Nanobody design against a molybdopterin synthase sulfur carrier subunit

A methionine on a β-strand is the landmark of this site, with side chains from each of the starting nanobody's CDR loops gathered around it. The target is the sulfur carrier subunit of molybdopterin synthase from Rhodanobacteraceae. All structures and binding effects described here are computed, and none is measured.

Target sequence: MIHVHLRYFASFAEATGRDAETLMIDHQDGAALFATLSARFQFRMPMARVRLAVNDHFVDWTHRLQDGDHVVFIPPVSGG

Starting nanobody: QVQLVESGGGVVQTGDSLMLSCTVSGHTSSIKVLGWFRQTPRKQREFVAAIASDSDTTIYGNSVKGRFTVSRDNAKNMVYLRMNSLKPEDTAVYFCAVSTSGLVSITDADFYDYWGQGTQVTVSS

Numbering runs sequentially along each chain and follows no antibody scheme. The methionine is target M24. In CDR3, binder G102, V104 and I106 form backbone hydrogen bonds with target D26, M24 and T22, while CDR1 and CDR2 meet the target's N-terminal end. Each candidate is built on the template, meaning the best design so far, and compared with it.

The candidate containing L103->K, I106->V, D110->R and F111->S, all in CDR3, is predicted to bind far more loosely. The model cannot place it reliably, so only the old contacts are informative. Binder L103 sits among target L23, I25, T36 and L37, a largely hydrophobic patch where lysine would be hard to solvate. Binder I106 covers target M24, F111 rests against target R40, and D110 grazes that same arginine. Any of the mutations could contribute, and their effects cannot be separated.

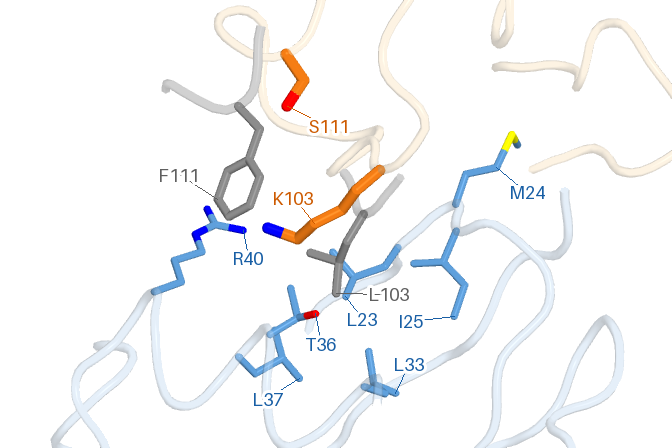
L103->K and F111->S near target L23, I25, L37 and R40, with old side chains in gray, new ones in orange and target residues in blue. Dashes in these pictures mark polar contacts in a single prediction; the discussion ignores those that don't recur across predictions.

The model says L103->F alone leaves the interface about as strong as before. The ring reaches the same target L23, I25, T36 and L37, so the patch appears to have room for a larger hydrophobe. Nearby, binder S105 and D108 lose their polar contacts with target R18, which may offset any benefit. The template keeps its leucine.

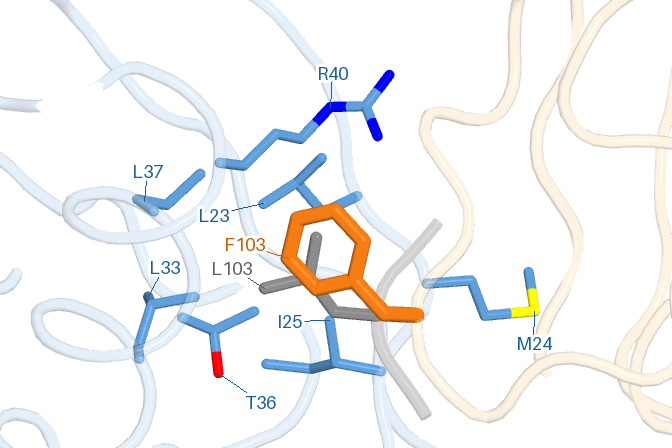
L103->F among target L23, I25, T36 and L37.

The model suggests that A52->T, in CDR2, greatly hinders recognition of the target. Alanine lies against target M24, and threonine still does, so the contacts alone do not explain the drop. A branched side chain may be too bulky for this spot.

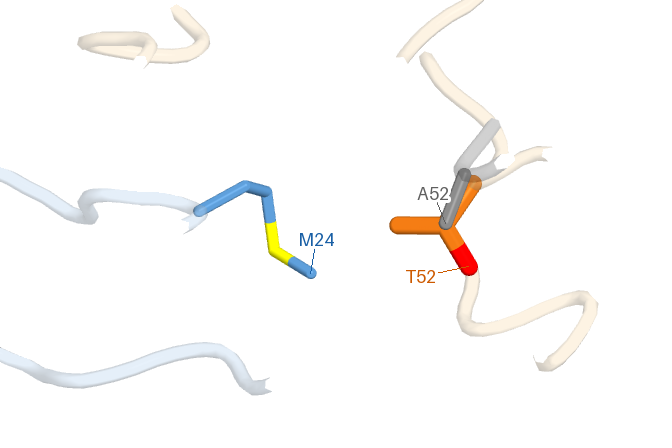
A52->T beside target M24.

Relative to the template, A52->V makes the nanobody a far poorer predicted binder. Alanine's contact with target M24 gives way to a complex too uncertain to interpret. Valine has roughly threonine's shape without the hydroxyl, so the two results together suggest that size or branching matters here more than polarity.

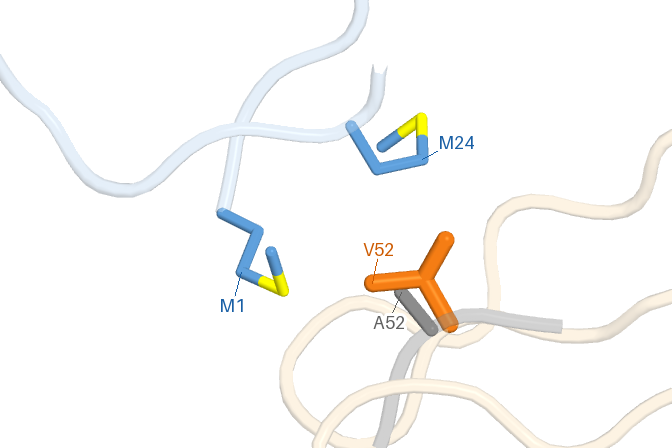
A52->V near target M1 and M24.

The sequence containing S105->G is expected to bind far more loosely. This CDR3 serine hydrogen bonds to target R18 and E21, and with glycine the model finds no dependable arrangement. Glycine has no side chain to make those bonds, and it probably also loosens the loop between the backbone-paired V104 and I106.

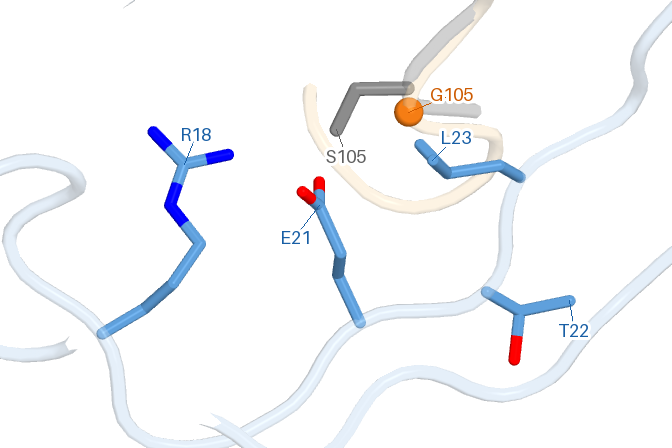
S105->G near target R18, E21, T22 and L23.

In the model, L103->E severely weakens the interface. Leucine's contacts with the target patch around L23 and I25 are replaced by no well-defined binding mode. Since phenylalanine is tolerated, the likely cost is that of putting a charge against a nonpolar surface, which also fits the earlier candidate carrying lysine.

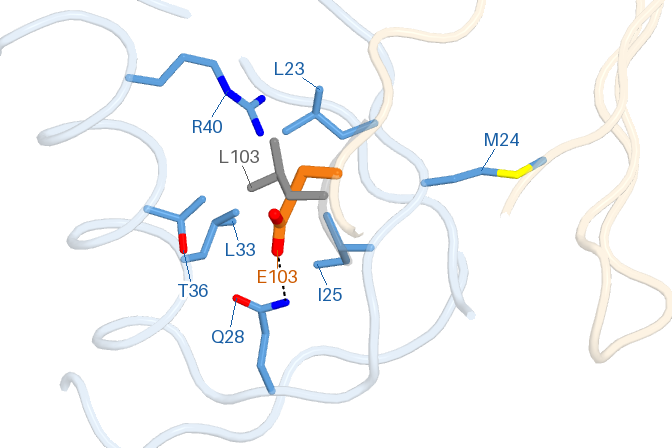
L103->E near target L23, I25, L33 and T36.

Modelling suggests that G102->V sharply hinders recognition. Glycine's backbone hydrogen bond with target D26 disappears, and valine only brushes target M1, M24, I25 and D26. The salt bridge from binder K32, in CDR1, to D26 goes too. A side chain here seems to disturb how both loops approach that aspartate.

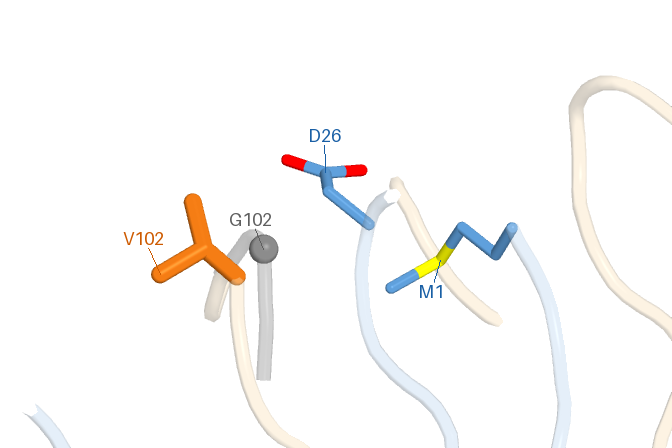
G102->V near target M1 and D26.

Against the same template, G102->M gives a much poorer predicted binder. Methionine keeps the backbone bond and leans on target D26, yet binder K32 again loses its salt bridge, and binder V33 parts from target M1. Preserving the backbone bond is apparently not enough. Both replacements break the K32 pairing, suggesting that glycine leaves space for it.

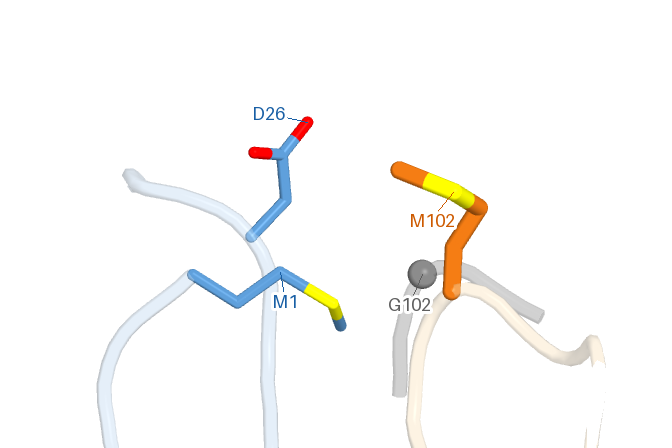
G102->M near target M1 and D26.

The candidate with D108->W, in CDR3, is computed to bind far more loosely. Aspartate forms a salt bridge with target R18, whereas tryptophan merely lies against it. Aromatic rings can interact well with arginine, but here the ring appears to be a poor substitute for an opposite charge.

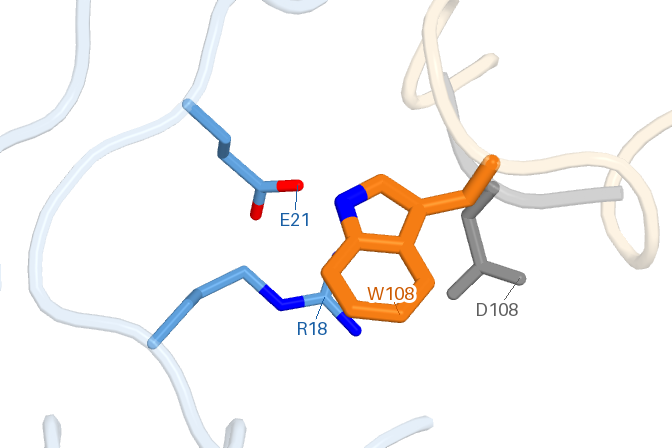
D108->W near target R18 and E21.

The model says S105->R strengthens the interface. Where serine hydrogen bonds to target R18 and E21, arginine forms a salt bridge with E21, hydrogen bonds to the backbone of target T16, and lies along R18, E21, L23 and F41. Its long aliphatic stem and charged tip plausibly suit this mixed surface. The gains appear to outweigh its closeness to the positive R18 and the loss of binder V33's contact with target M1. This candidate becomes the template.

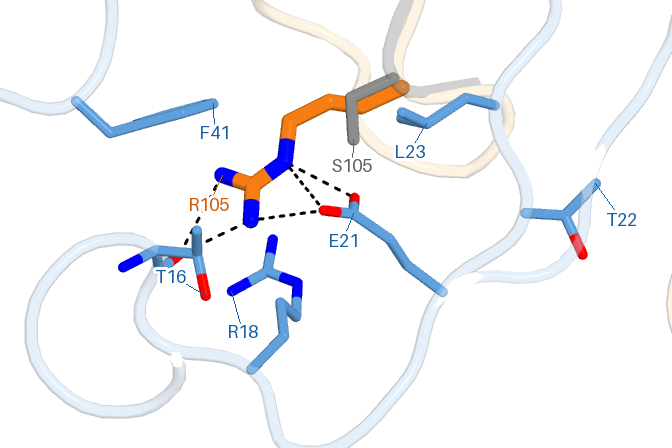
S105->R among target T16, R18, E21, L23 and F41.

The prediction for T57->N, in CDR2, is that it hinders recognition. Threonine rests against target H3, while asparagine hydrogen bonds to H3, D67 and the backbone of M1. Binder V33 regains target M1, but binder I106 loses its packing against target T22. The contacts do not clearly account for the decline, a reminder that added hydrogen bonds need not improve a design.

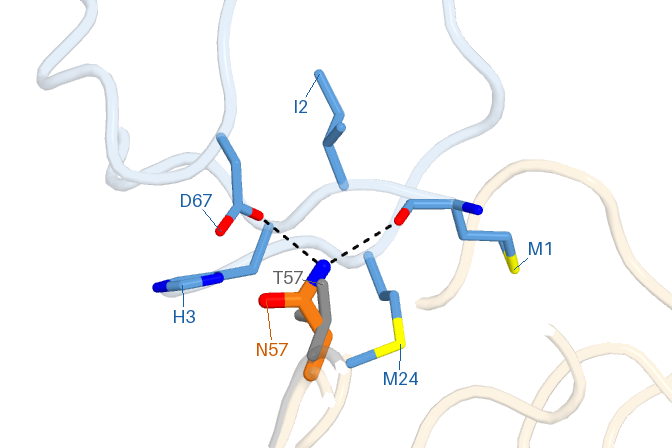
T57->N near target M1, H3 and D67.

Relative to the template, D54->F, also in CDR2, yields a poorer predicted binder. Aspartate touches target M1 and hydrogen bonds to its backbone, whereas phenylalanine finds no lasting partner. Binder V33 picks up M1, and binder A52 and T57 pick up M24, without making up the difference. The start of the target chain seems to suit a small polar acceptor better than a ring.

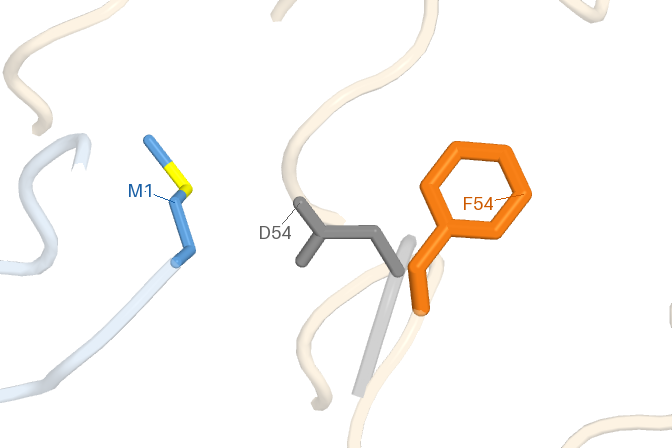
D54->F near target M1.

The sequence containing T107->D, in CDR3, is predicted to bind more tightly. Threonine has no persistent contact with the target, but aspartate forms a salt bridge with target R18, despite lying near the negative E21. Binder D108 gives up its own bridge to R18, so the partner changes hands. Position 107 may be better placed to offset the charge of R18, which now has binder R105 beside it. The mutation joins R105 in the template.

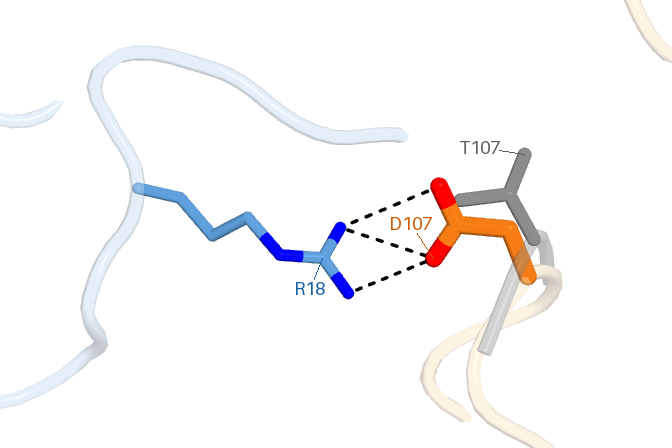
T107->D beside target R18.

The model says G102->S, L103->F, R105->P and D107->P together greatly weaken the interface. Serine keeps the backbone bond to target D26, and phenylalanine fills the hydrophobic patch and reaches target R40. Binder P105 touches target L23 and R40 but loses the bonds to E21 and T16, while P107 only skims target T22 and leaves R18. Binder A52 loses a contact with target M1, and the bridge from binder K32 to D26 breaks, as with the other replacements of G102. With so much lost at once, no single mutation can be blamed.

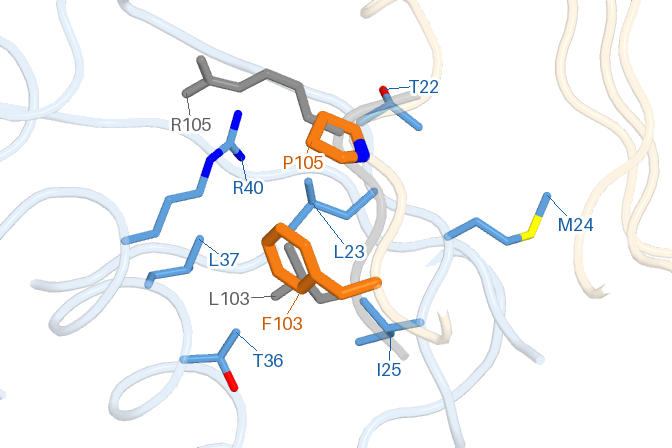
L103->F and R105->P near target L23, I25, L37 and R40.

The model suggests that L103->F alone, on this newer template, has little effect on recognition. The ring retains leucine's partners and adds target R40, and binder T57 gains a hydrogen bond to target D67. These additions bring no clear predicted advantage, so the template is unchanged.

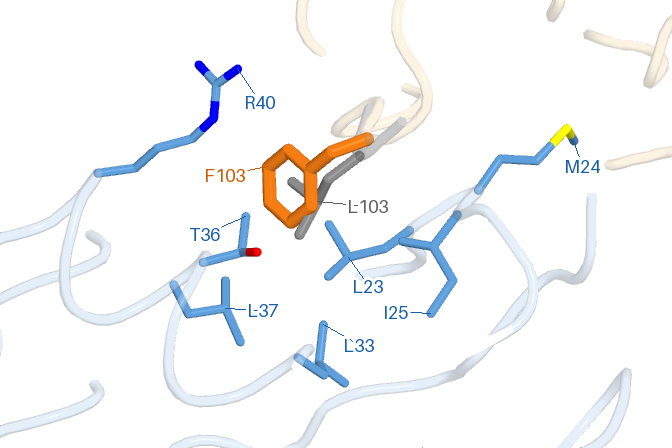
L103->F among target L23, I25, T36, L37 and R40.

Compared with the template, S55->M, in CDR2, makes a poorer predicted binder. Serine is only in glancing contact with target M1, and methionine makes no sustained contact at all. Binder A52 and D54 also lose their packing against M1, suggesting that the longer side chain unsettles its neighbours.

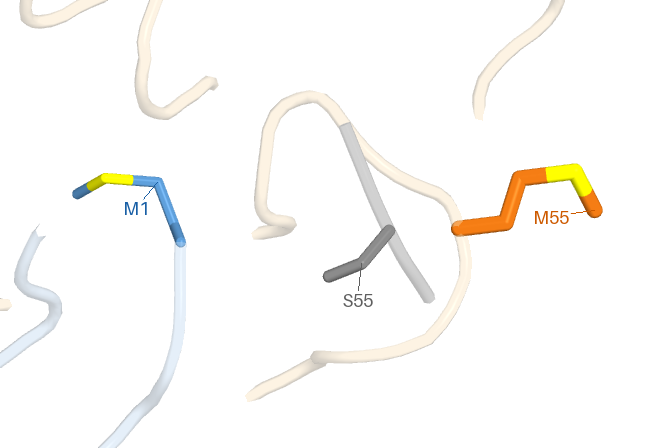
S55->M near target M1.

The sequence containing T57->S, I59->V, L103->F and F111->D is predicted to bind more tightly. In CDR2, S57 goes beyond threonine's contact with target H3, touching I2 and hydrogen bonding to D67 and to both the backbone and side chain of H3. V59 keeps isoleucine's contacts with target H3 and T22, and binder S55 gains a hydrogen bond to the backbone of target M1. In CDR3, F103 again covers the patch and reaches target R40. D111 trades phenylalanine's packing against target R40 and F41 for a salt bridge with R40, which may ease the new proximity of binder R105 to that arginine. The gain belongs to the set, although L103->F alone is neutral in both earlier tests. This candidate becomes the template.

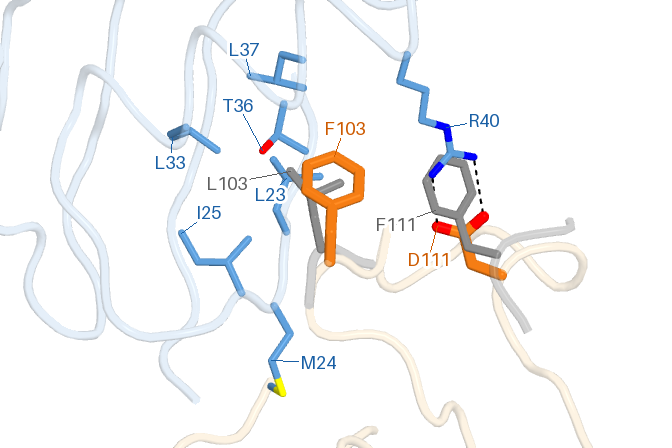
L103->F and F111->D near target L23, I25, L37 and R40.

That candidate is the best design overall. It differs from the start by T57->S, I59->V, L103->F, S105->R, T107->D and F111->D, has a confidently modelled interface, and is predicted to bind far better than the starting nanobody.

Final nanobody: QVQLVESGGGVVQTGDSLMLSCTVSGHTSSIKVLGWFRQTPRKQREFVAAIASDSDSTVYGNSVKGRFTVSRDNAKNMVYLRMNSLKPEDTAVYFCAVSTSGFVRIDDADDYDYWGQGTQVTVSS

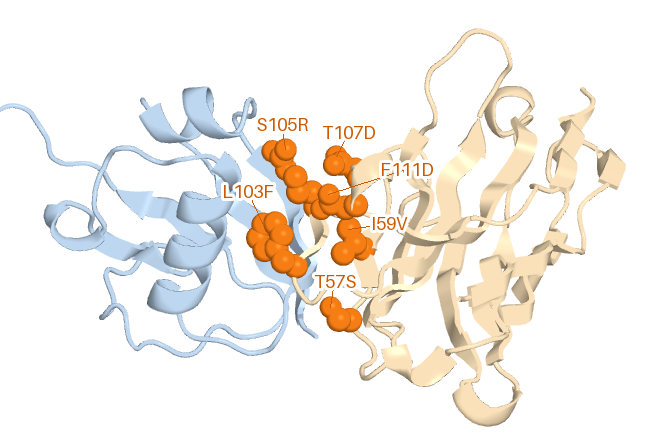
The whole final complex, with the target in pale blue, the binder in pale orange and the side chains that differ from the start as orange spheres.

For this target, the predictions favor a CDR3 whose backbone pairs with target T22, M24 and D26 through binder positions 106, 104 and 102. They favor glycine at 102, with binder K32 bridging to D26, and leucine or phenylalanine at 103 for the patch formed by target L23, I25, T36 and L37. Arginine at 105 suits target E21 and T16, and aspartate at 107 suits target R18. Aspartate at 111, facing target R40, is supported only as part of a combination.

In CDR2, the predictions favor small residues: alanine at 52, and aspartate at 54 and serine at 55 against target M1. Serine at 57 and valine at 59, beside target H3, come from that same combination. The changes to avoid are any side chain at 102, charge at 103, glycine at 105, branching at 52, bulk at 54 or 55, asparagine at 57, and replacing the acidic partner of target R18 with an aromatic ring.